The target is an Immunity protein 35 domain-containing protein from Runella.

Target sequence: MLIAVCQTYCVGQKKQQKLSKNKMVDYYQARTIALEKMATFSPAIDVVLWEEQTITKPYGWIFMFTTEKYIETRNPNDTRPGTPAIIVEYQTGLATETPSSVPLETFLKEFEKKFQPKY

Starting nanobody, numbered sequentially along the chain: QVQLQESGGGLVQPGGSLRLSCAASGFTIGSYEMSWVRQAPGEGREWVSSISAGTGKKYYADSVKGRFTIARDNVKNTLYLLMDSLKSDDTAVYYCARRDFYNGMISYDYWGQGTQVTVSS

Modelled complex:
Amino acid sequence: MLIAVCQTYCVGQKKQQKLSKNKMVDYYQARTIALEKMATFSPAIDVVLWEEQTITKPYGWIFMFTTEKYIETRNPNDTRPGTPAIIVEYQTGLATETPSSVPLETFLKEFEKKFQPKY
Amino acid sequence: QVQLQESGGGLVQPGGSLRLSCAASGFTIGSYEMSWVRQAPGEGREWVSSISAGTGKKYYADSVKGRFTIARDNVKNTLYLLMDSLKSDDTAVYYCARRDFYNGMISYDYWGQGTQVTVSS
Repeated sequence: MLIAVCQTYCVGQKKQQKLSKNKMVDYYQARTIALEKMATFSPAIDVVLWEEQTITKPYGWIFMFTTEKYIETRNPNDTRPGTPAIIVEYQTGLATETPSSVPLETFLKEFEKKFQPKY
Repeated sequence: QVQLQESGGGLVQPGGSLRLSCAASGFTIGSYEMSWVRQAPGEGREWVSSISAGTGKKYYADSVKGRFTIARDNVKNTLYLLMDSLKSDDTAVYYCARRDFYNGMISYDYWGQGTQVTVSS
């Protein structure tokens, strides 16, 4: 099923490779992309990759970020509100920042529609 | 269908002990970070303790460290809070909650009904 979805989706991705360096990525390349995306925030957000919370999906990975202090304490007061997750698609390396205004599950329901079969 | 049901609360003298239980149904308790949260009369909810998914690493608020112990029984699908050396300040309704995390914020997607703990001489 994953391969069939990728083949259907890859037809659309051919044009992106022609316009950019977007290529299939493995986990470590995707992780680097997520870290680079998080680093583009201005001012810089004092967060780190929360590796144990990375979600693997048929289309890629969802990388979660939080403060080092929260990882250590799990005290809710040690979080940094407004910190997005970074979704990296394995076919292209495209990174999507999740919005801060809705729960992740709500966003994913809409986001994941583009990976459904055309029928 | 996800349900959390607390029990084990009651009236206890200062210095006493209680064990709270939280029976979970509709999900596997060891697959989620689980928390105890309490609410004293007229106050907001206060995080007490958490246990991580999988490895079961335990975390405590400073106010309860050394006195409270969180535990999980994956066979019974039940979360526990063992409370020792209870003080009047521990008087509260205690809730079991399943953690979800998004946007840098703590979210609790399911809560129990709560169990009352009263510490009074």

All structures and binding changes described here are computational predictions, not experimental observations.

## Design 1: Ile29Leu

The binder's Ile29, in CDR1, has no steady contact with the target. Does Ile29Leu impair binding?

Prediction: No, it improves binding. Leucine makes no steady contact either, so the interface does not explain the gain. The edit joins the parent sequence, the best so far, on which each new design is built.

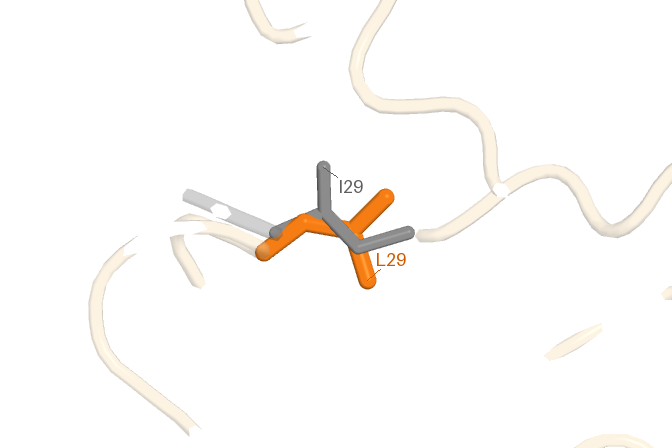
Ile29Leu, with the old side chain gray and the new one orange; target residues, blue in close-ups, are too distant to appear. Here and below, any dashes link polar atoms that lie close in one sampled model; a bond that most other predictions lack is treated as absent in the text.

## Design 2: Glu33Gln + Tyr102Leu

In CDR1, Glu33 forms a salt bridge with target Arg74, while Tyr102 in CDR3 rests against target Val102 and Pro103. Is binding diminished in the Glu33Gln + Tyr102Leu variant?

Prediction: Yes, greatly, and the parent sequence stands. No reliable bound structure emerges. Neutralizing the salt bridge or losing the tyrosine could each be responsible.

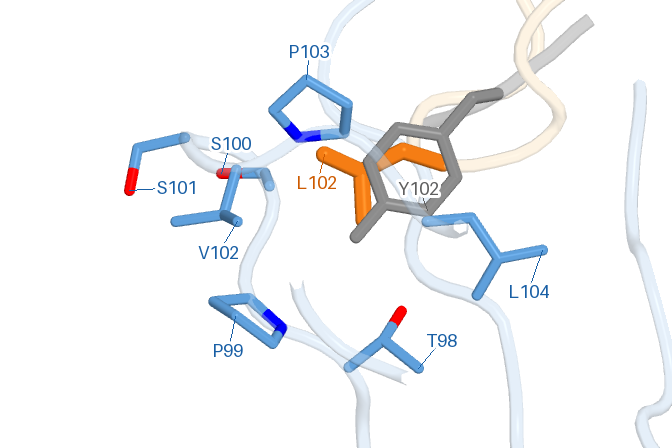
Tyr102Leu beside target residues Thr98 through Leu104.

## Design 3: Ser52Trp + Asn103Met + Gly104Asp

In CDR2, Ser52 grazes target Arg74. In CDR3, Asn103 hydrogen bonds to the target backbone at Gly82, Thr83 and Ser100, and the Gly104 backbone bonds to target Thr79, Arg80 and Thr83. Where does Ser52Trp + Asn103Met + Gly104Asp belong: stronger binder, weaker binder, or no change?

Prediction: Much weaker binder. It cannot be placed on the target with confidence. Backbone pairing needs a close approach, which a side chain at binder position 104 may obstruct, though the other edits could contribute.

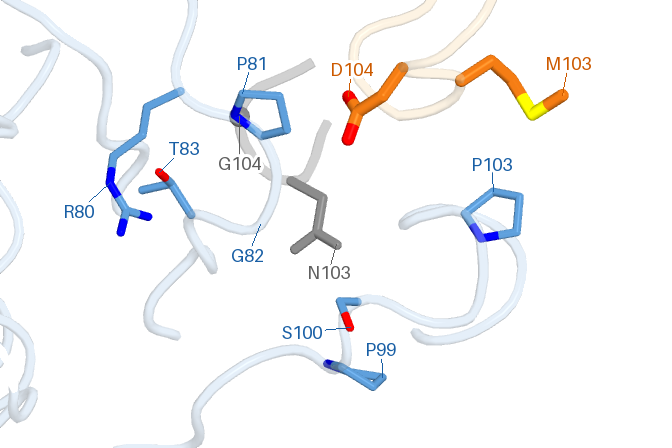
Asn103Met + Gly104Asp overlaid on the parent's pose, near target Arg80 through Thr83 and Ser100.

## Design 4: Ser52Gln + Phe101Thr + Tyr102Trp

The binder's Phe101, in CDR3, nestles among target Trp50, Met64, Thr66 and Tyr70. Its Ser52 brushes target Arg74, and its Tyr102 meets target Val102 and Pro103. Does Ser52Gln + Phe101Thr + Tyr102Trp impair binding?

Prediction: Yes, severely. No dependable complex is found. One plausible cause among the three edits is that threonine is too small to cover the largely hydrophobic patch beneath the phenyl ring.

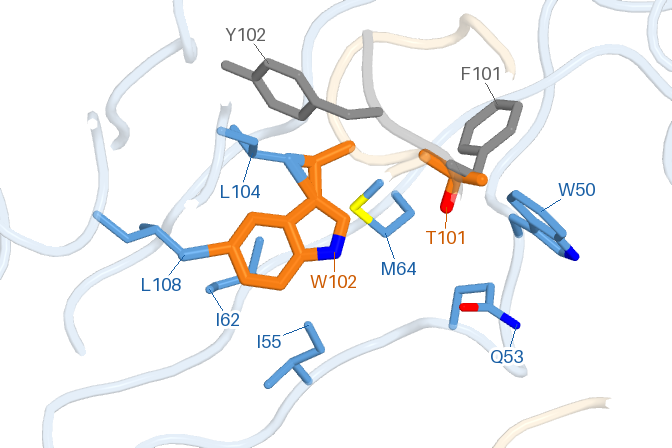
Phe101Thr + Tyr102Trp with target residues including Trp50, Met64 and Leu104.

## Design 5: Tyr102Phe + Asn103Ser + Ile106Thr

In CDR3, Ile106 lies against target Tyr70, Pro76 and Thr79. Binder Tyr102 covers target Val102 and Pro103, and binder Asn103 pairs with target Gly82 and Thr83. Is binding diminished in the Tyr102Phe + Asn103Ser + Ile106Thr variant?

Prediction: Yes, sharply. The bound arrangement becomes uncertain. Each edit looks modest, but trimming three side chains while making a hydrophobic contact polar may leave the loop poorly supported.

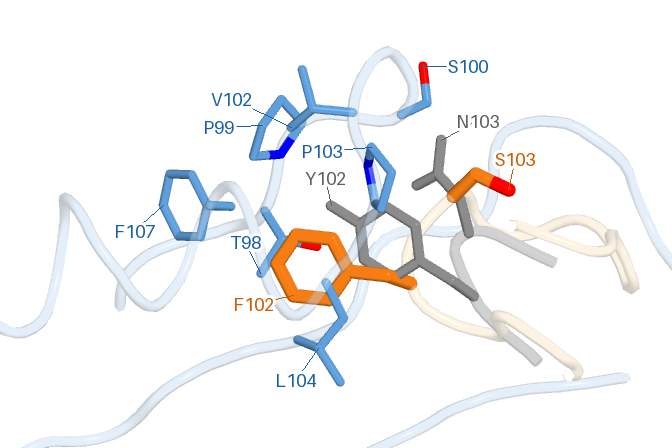
Tyr102Phe + Asn103Ser near target Ser100, Val102 and Pro103.

## Design 6: Tyr59Asn + Tyr102Ala + Gly104Phe

In CDR2, Tyr59 lies along target Glu72, Thr73 and Arg74. Binder Tyr102 contacts target Val102 and Pro103, and binder Gly104 bonds to target Thr79, Arg80 and Thr83. Does Tyr59Asn + Tyr102Ala + Gly104Phe give a stronger binder, a weaker binder, or no change?

Prediction: Much weaker binder. There is no convincing fit to inspect. Losing two aromatic surfaces and crowding the glycine site could both hurt.

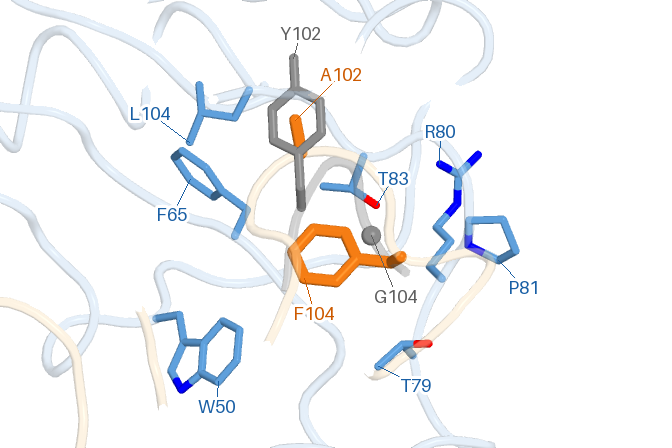
Tyr102Ala + Gly104Phe with target residues including Thr79, Arg80, Thr83 and Leu104.

## Design 7: Arg99Leu + Tyr102Ile

In CDR3, Arg99 hydrogen bonds to target Tyr70 and the backbone of target Arg74, while Tyr102 leans on target Val102 and Pro103. Does Arg99Leu + Tyr102Ile impair binding?

Prediction: Yes, binding is greatly impaired. The leucine only skims target Tyr70, and the isoleucine hardly reaches target Leu104 and Glu105. Binder Phe101 leaves target Tyr70, and CDR3 loses backbone bonds to target Thr79 and Thr83, suggesting that the whole loop is unseated.

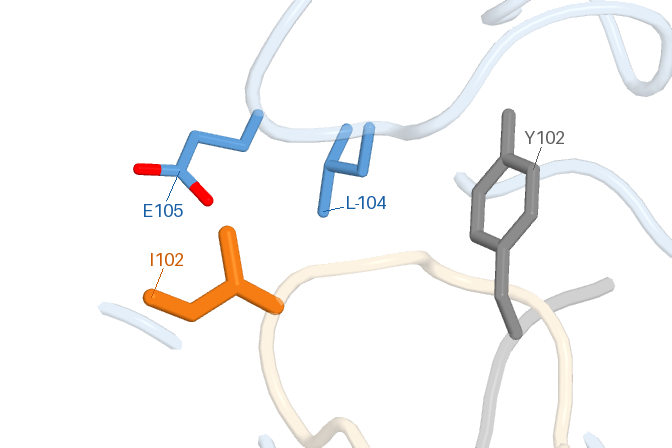
Tyr102Ile near target Leu104 and Glu105, with the old binder overlaid on the new pose.

## Design 8: Gly54Arg + Thr55Ser + Met105Phe

Gly54 and Thr55 in CDR2 make no lasting target contact, and Met105 in CDR3 sits on target Pro81. Is binding diminished in the Gly54Arg + Thr55Ser + Met105Phe variant?

Prediction: Yes, diminished. Phenylalanine still sits on target Pro81 and both CDR2 positions remain unengaged, so the contacts leave the loss unexplained.

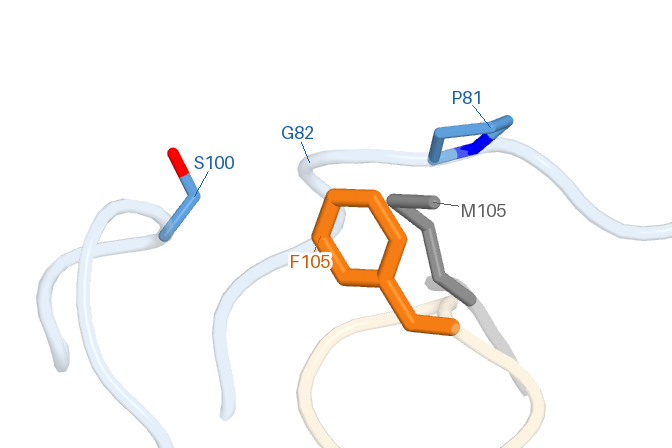
Met105Phe beside target Pro81, Gly82 and Ser100.

## Design 9: Tyr102Val + Asn103Ser + Gly104Asn

Binder Tyr102 touches target Val102 and Pro103, while binder Asn103 and Gly104 bond along the target loop from Thr79 to Thr83. Which bin takes Tyr102Val + Asn103Ser + Gly104Asn: stronger binder, weaker binder, or no change?

Prediction: Much weaker binder. No trustworthy placement is found. Aspartate, phenylalanine and asparagine have now all fared badly at binder position 104. Glycine's small size or flexibility may be needed, although none of these designs replaces it alone.

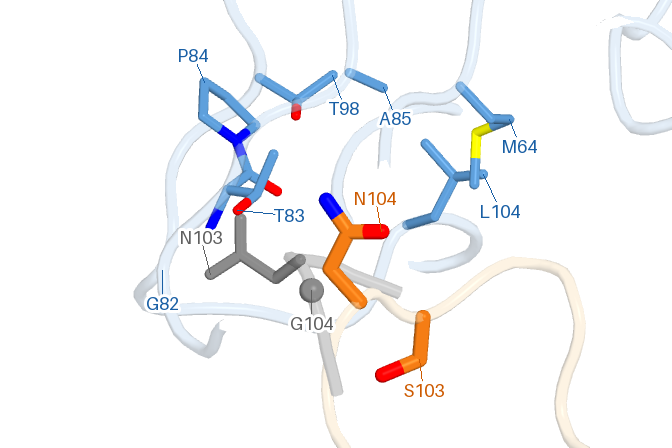
Asn103Ser + Gly104Asn overlaid on the parent's pose, near target Gly82 through Ala85.

## Design 10: Glu33Pro + Tyr108Val

Binder Glu33 pairs with target Arg74, and Tyr108 in CDR3 just reaches target Pro76. Does Glu33Pro + Tyr108Val impair binding?

Prediction: Yes, heavily. The complex is again uncertain. As in design 2, the lost negative charge is a suspect, and proline may also distort the backbone.

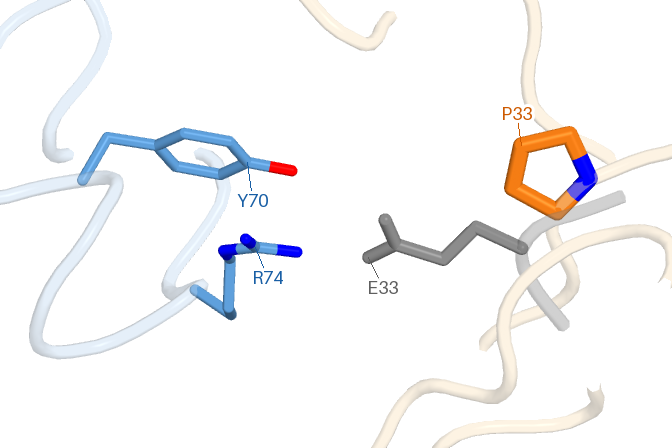
Glu33Pro with target Tyr70 and Arg74.

## Design 11: Arg99Gln + Asn103Gln + Met105Asp

Binder Arg99 bonds to target Tyr70 and Arg74, binder Asn103 bonds to target Gly82, Thr83 and Ser100, and binder Met105 covers target Pro81. Is binding diminished in the Arg99Gln + Asn103Gln + Met105Asp variant?

Prediction: No, it is about the same, and the parent sequence still carries only Ile29Leu. Binder Gln99 keeps the bond to target Tyr70, and binder Gln103 retains the backbone pairing while reaching target Thr98 and Pro99. The aspartate stays on target Pro81 and bonds to target Thr79, which loses its bond to binder Gly104. Bonds to target Arg74 and Ser100 also go, so gains and losses may cancel.

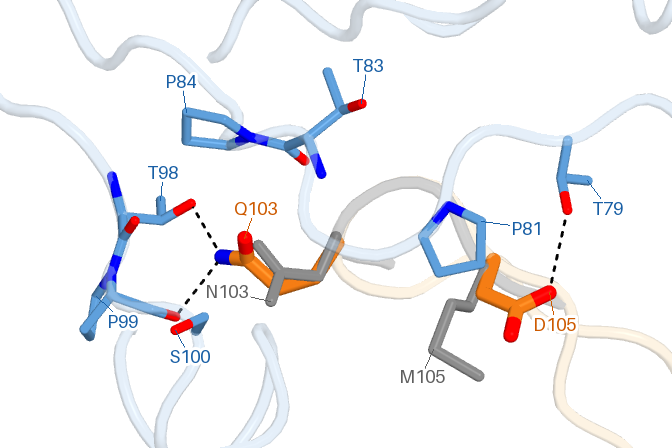
Asn103Gln + Met105Asp near target Thr79, Pro81, Thr83, Thr98 and Pro99.

## Design 12: Phe101Tyr + Ile106Val

Binder Phe101 occupies the patch of target Trp50, Met64, Thr66 and Tyr70, and binder Ile106 touches target Tyr70, Pro76 and Thr79. How would you sort Phe101Tyr + Ile106Val: stronger binder, weaker binder, or no change?

Prediction: Stronger binder, and both edits enter the parent sequence. Tyrosine preserves the ring's contacts and adds hydrogen bonds to target Thr66 and the backbone of target Phe65. Valine keeps target Tyr70 and Pro76. The gain plausibly comes from a hydroxyl finding polar partners at the patch's edge, but the two edits are not tested separately.

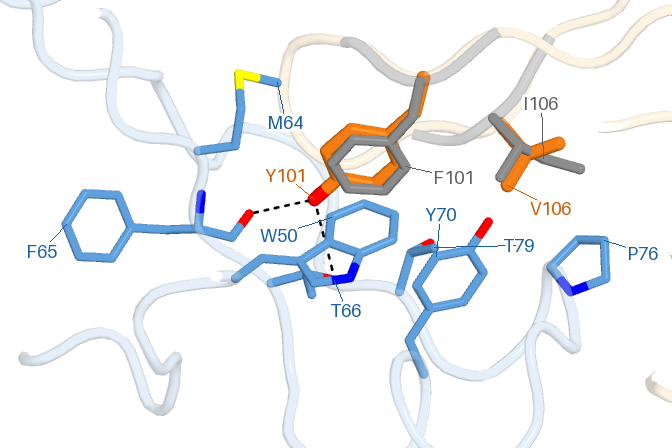
Phe101Tyr + Ile106Val among target Trp50, Phe65, Thr66, Tyr70 and Pro76.

## Design 13: Gly54Arg + Arg99Ala + Tyr102Gln

Binder Gly54 has no steady partner, binder Arg99 engages target Tyr70, Arg74 and Pro76, and binder Tyr102 rests on target Val102 and Pro103. Does Gly54Arg + Arg99Ala + Tyr102Gln impair binding?

Prediction: No; binding is left roughly intact, and the edits are not kept. Neither the new arginine nor the alanine holds the target, and binder Asn103 loses a bond to target Pro99. Glutamine bonds to the backbone of target Leu104. Perhaps this compensates, or perhaps binder Arg99 matters less than its contacts suggest.

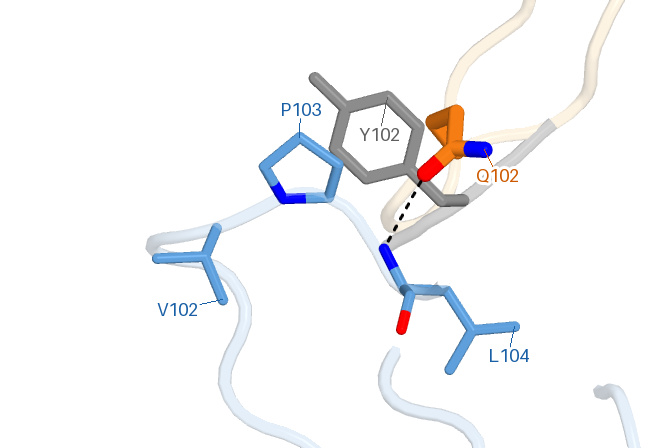
Tyr102Gln beside target Val102, Pro103 and Leu104.

## Design 14: Asp100Tyr + Tyr102Gln + Met105Phe

In CDR3, Asp100 has no stable target contact. Binder Tyr102 meets target Val102 and Pro103, and binder Met105 meets target Pro81. Is binding diminished in the Asp100Tyr + Tyr102Gln + Met105Phe variant?

Prediction: No; it is enhanced, and all three edits join the parent sequence. The new tyrosine bonds to the backbone of target Leu104. Glutamine bonds to the target backbone at Pro99, Val102 and Leu104, and phenylalanine covers target Pro81. Elsewhere, binder Tyr59 gains a bond to target Arg74, binder Asn103 trades target Val102 for Thr98, and binder Gly104 loses its bond to target Thr83. Exposed target backbone probably rewards polar side chains, though no single edit can take the credit.

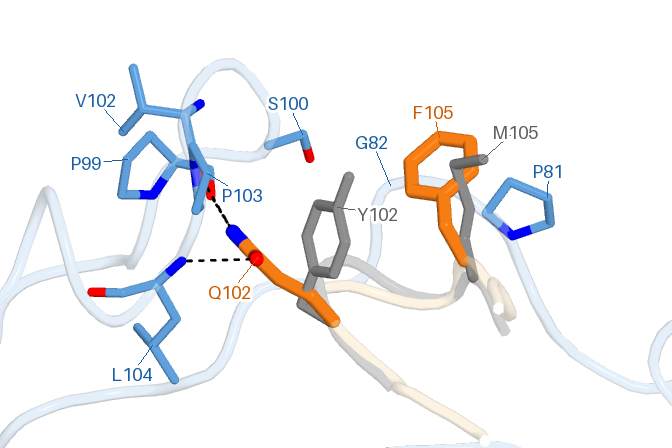
Tyr102Gln + Met105Phe near target Pro81, Pro99, Val102 and Leu104.

## Design 15: Gln102Ser

Binder Gln102 bonds to target Pro99, Val102 and Leu104 and lies against target Pro103. Does Gln102Ser count as a stronger binder, a weaker binder, or no change?

Prediction: Weaker binder, so glutamine stays. Serine retains only the bond to target Leu104. Binder Tyr59 loses its bond to target Arg74, and binder Asn103 switches back from target Thr98 to Val102. This lone edit suggests that glutamine's length and amide, which both donates and accepts hydrogen bonds, bridge groups that serine cannot.

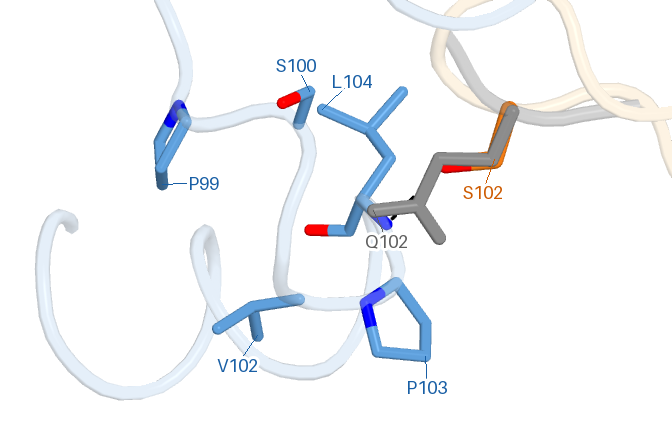
Gln102Ser with target Pro99, Val102, Pro103 and Leu104.

## Design 16: Tyr59Lys

Binder Tyr59 lies across target Glu72, Thr73 and Arg74, hydrogen bonding to the arginine. Does Tyr59Lys impair binding?

Prediction: Yes, drastically, and tyrosine stays. No credible bound structure results. Lysine removes a flat packing surface and probably brings an unfavorable positive charge near target Arg74.

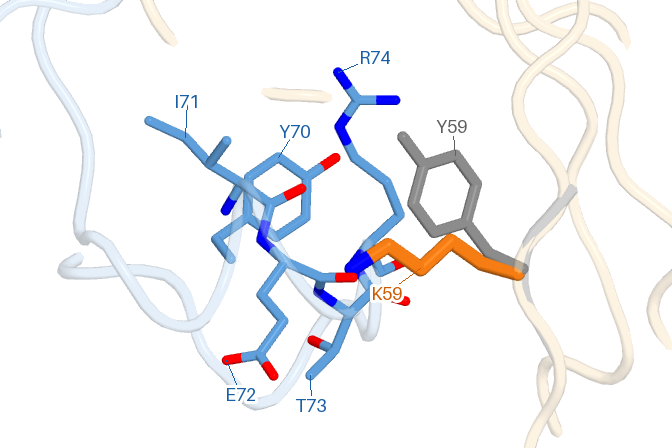
Tyr59Lys overlaid on the parent's pose, beside target Tyr70 through Arg74.

## What does this target want?

Design 14 is the best overall and is predicted to bind far better than the start. It carries Ile29Leu + Asp100Tyr + Phe101Tyr + Tyr102Gln + Met105Phe + Ile106Val.

Final sequence: QVQLQESGGGLVQPGGSLRLSCAASGFTLGSYEMSWVRQAPGEGREWVSSISAGTGKKYYADSVKGRFTIARDNVKNTLYLLMDSLKSDDTAVYYCARRYYQNGFVSYDYWGQGTQVTVSS

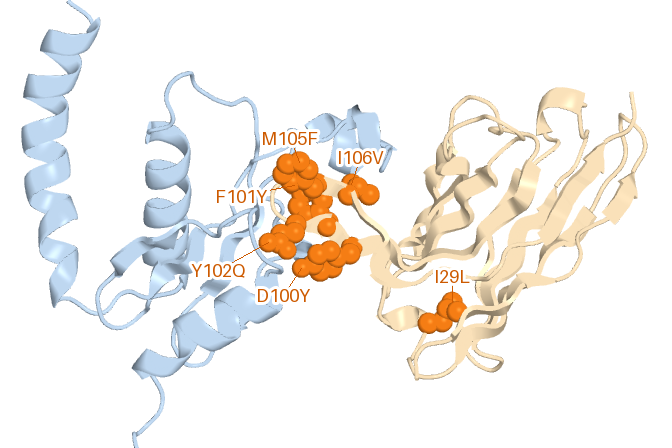
The final complex, with the target pale blue, the binder pale orange and the changed side chains as orange spheres.

The predictions favor surrounding target Arg74 with an acid at binder position 33 and the aromatic rings of binder Tyr59 and framework Trp47, the last never varied. In CDR3, they favor tyrosine at 101 for the patch around target Trp50 and Tyr70, with tyrosine at 100 and glutamine at 102 to reach the backbone near target Leu104. Binder Asn103 and Gly104 hold the target loop from Thr79 to Thr83, while hydrophobic residues at binder positions 105 and 106 cover target Pro81 and Pro76. Binder Arg99 appears replaceable in some combinations.

The clearest edits to avoid are lysine at binder position 59 and shortening its Gln102 to serine. Less certainly, because the edits come in groups, the predictions also disfavor removing the binder's acid at 33, its ring at 101 or its glycine at 104, and placing a nonpolar side chain at 102.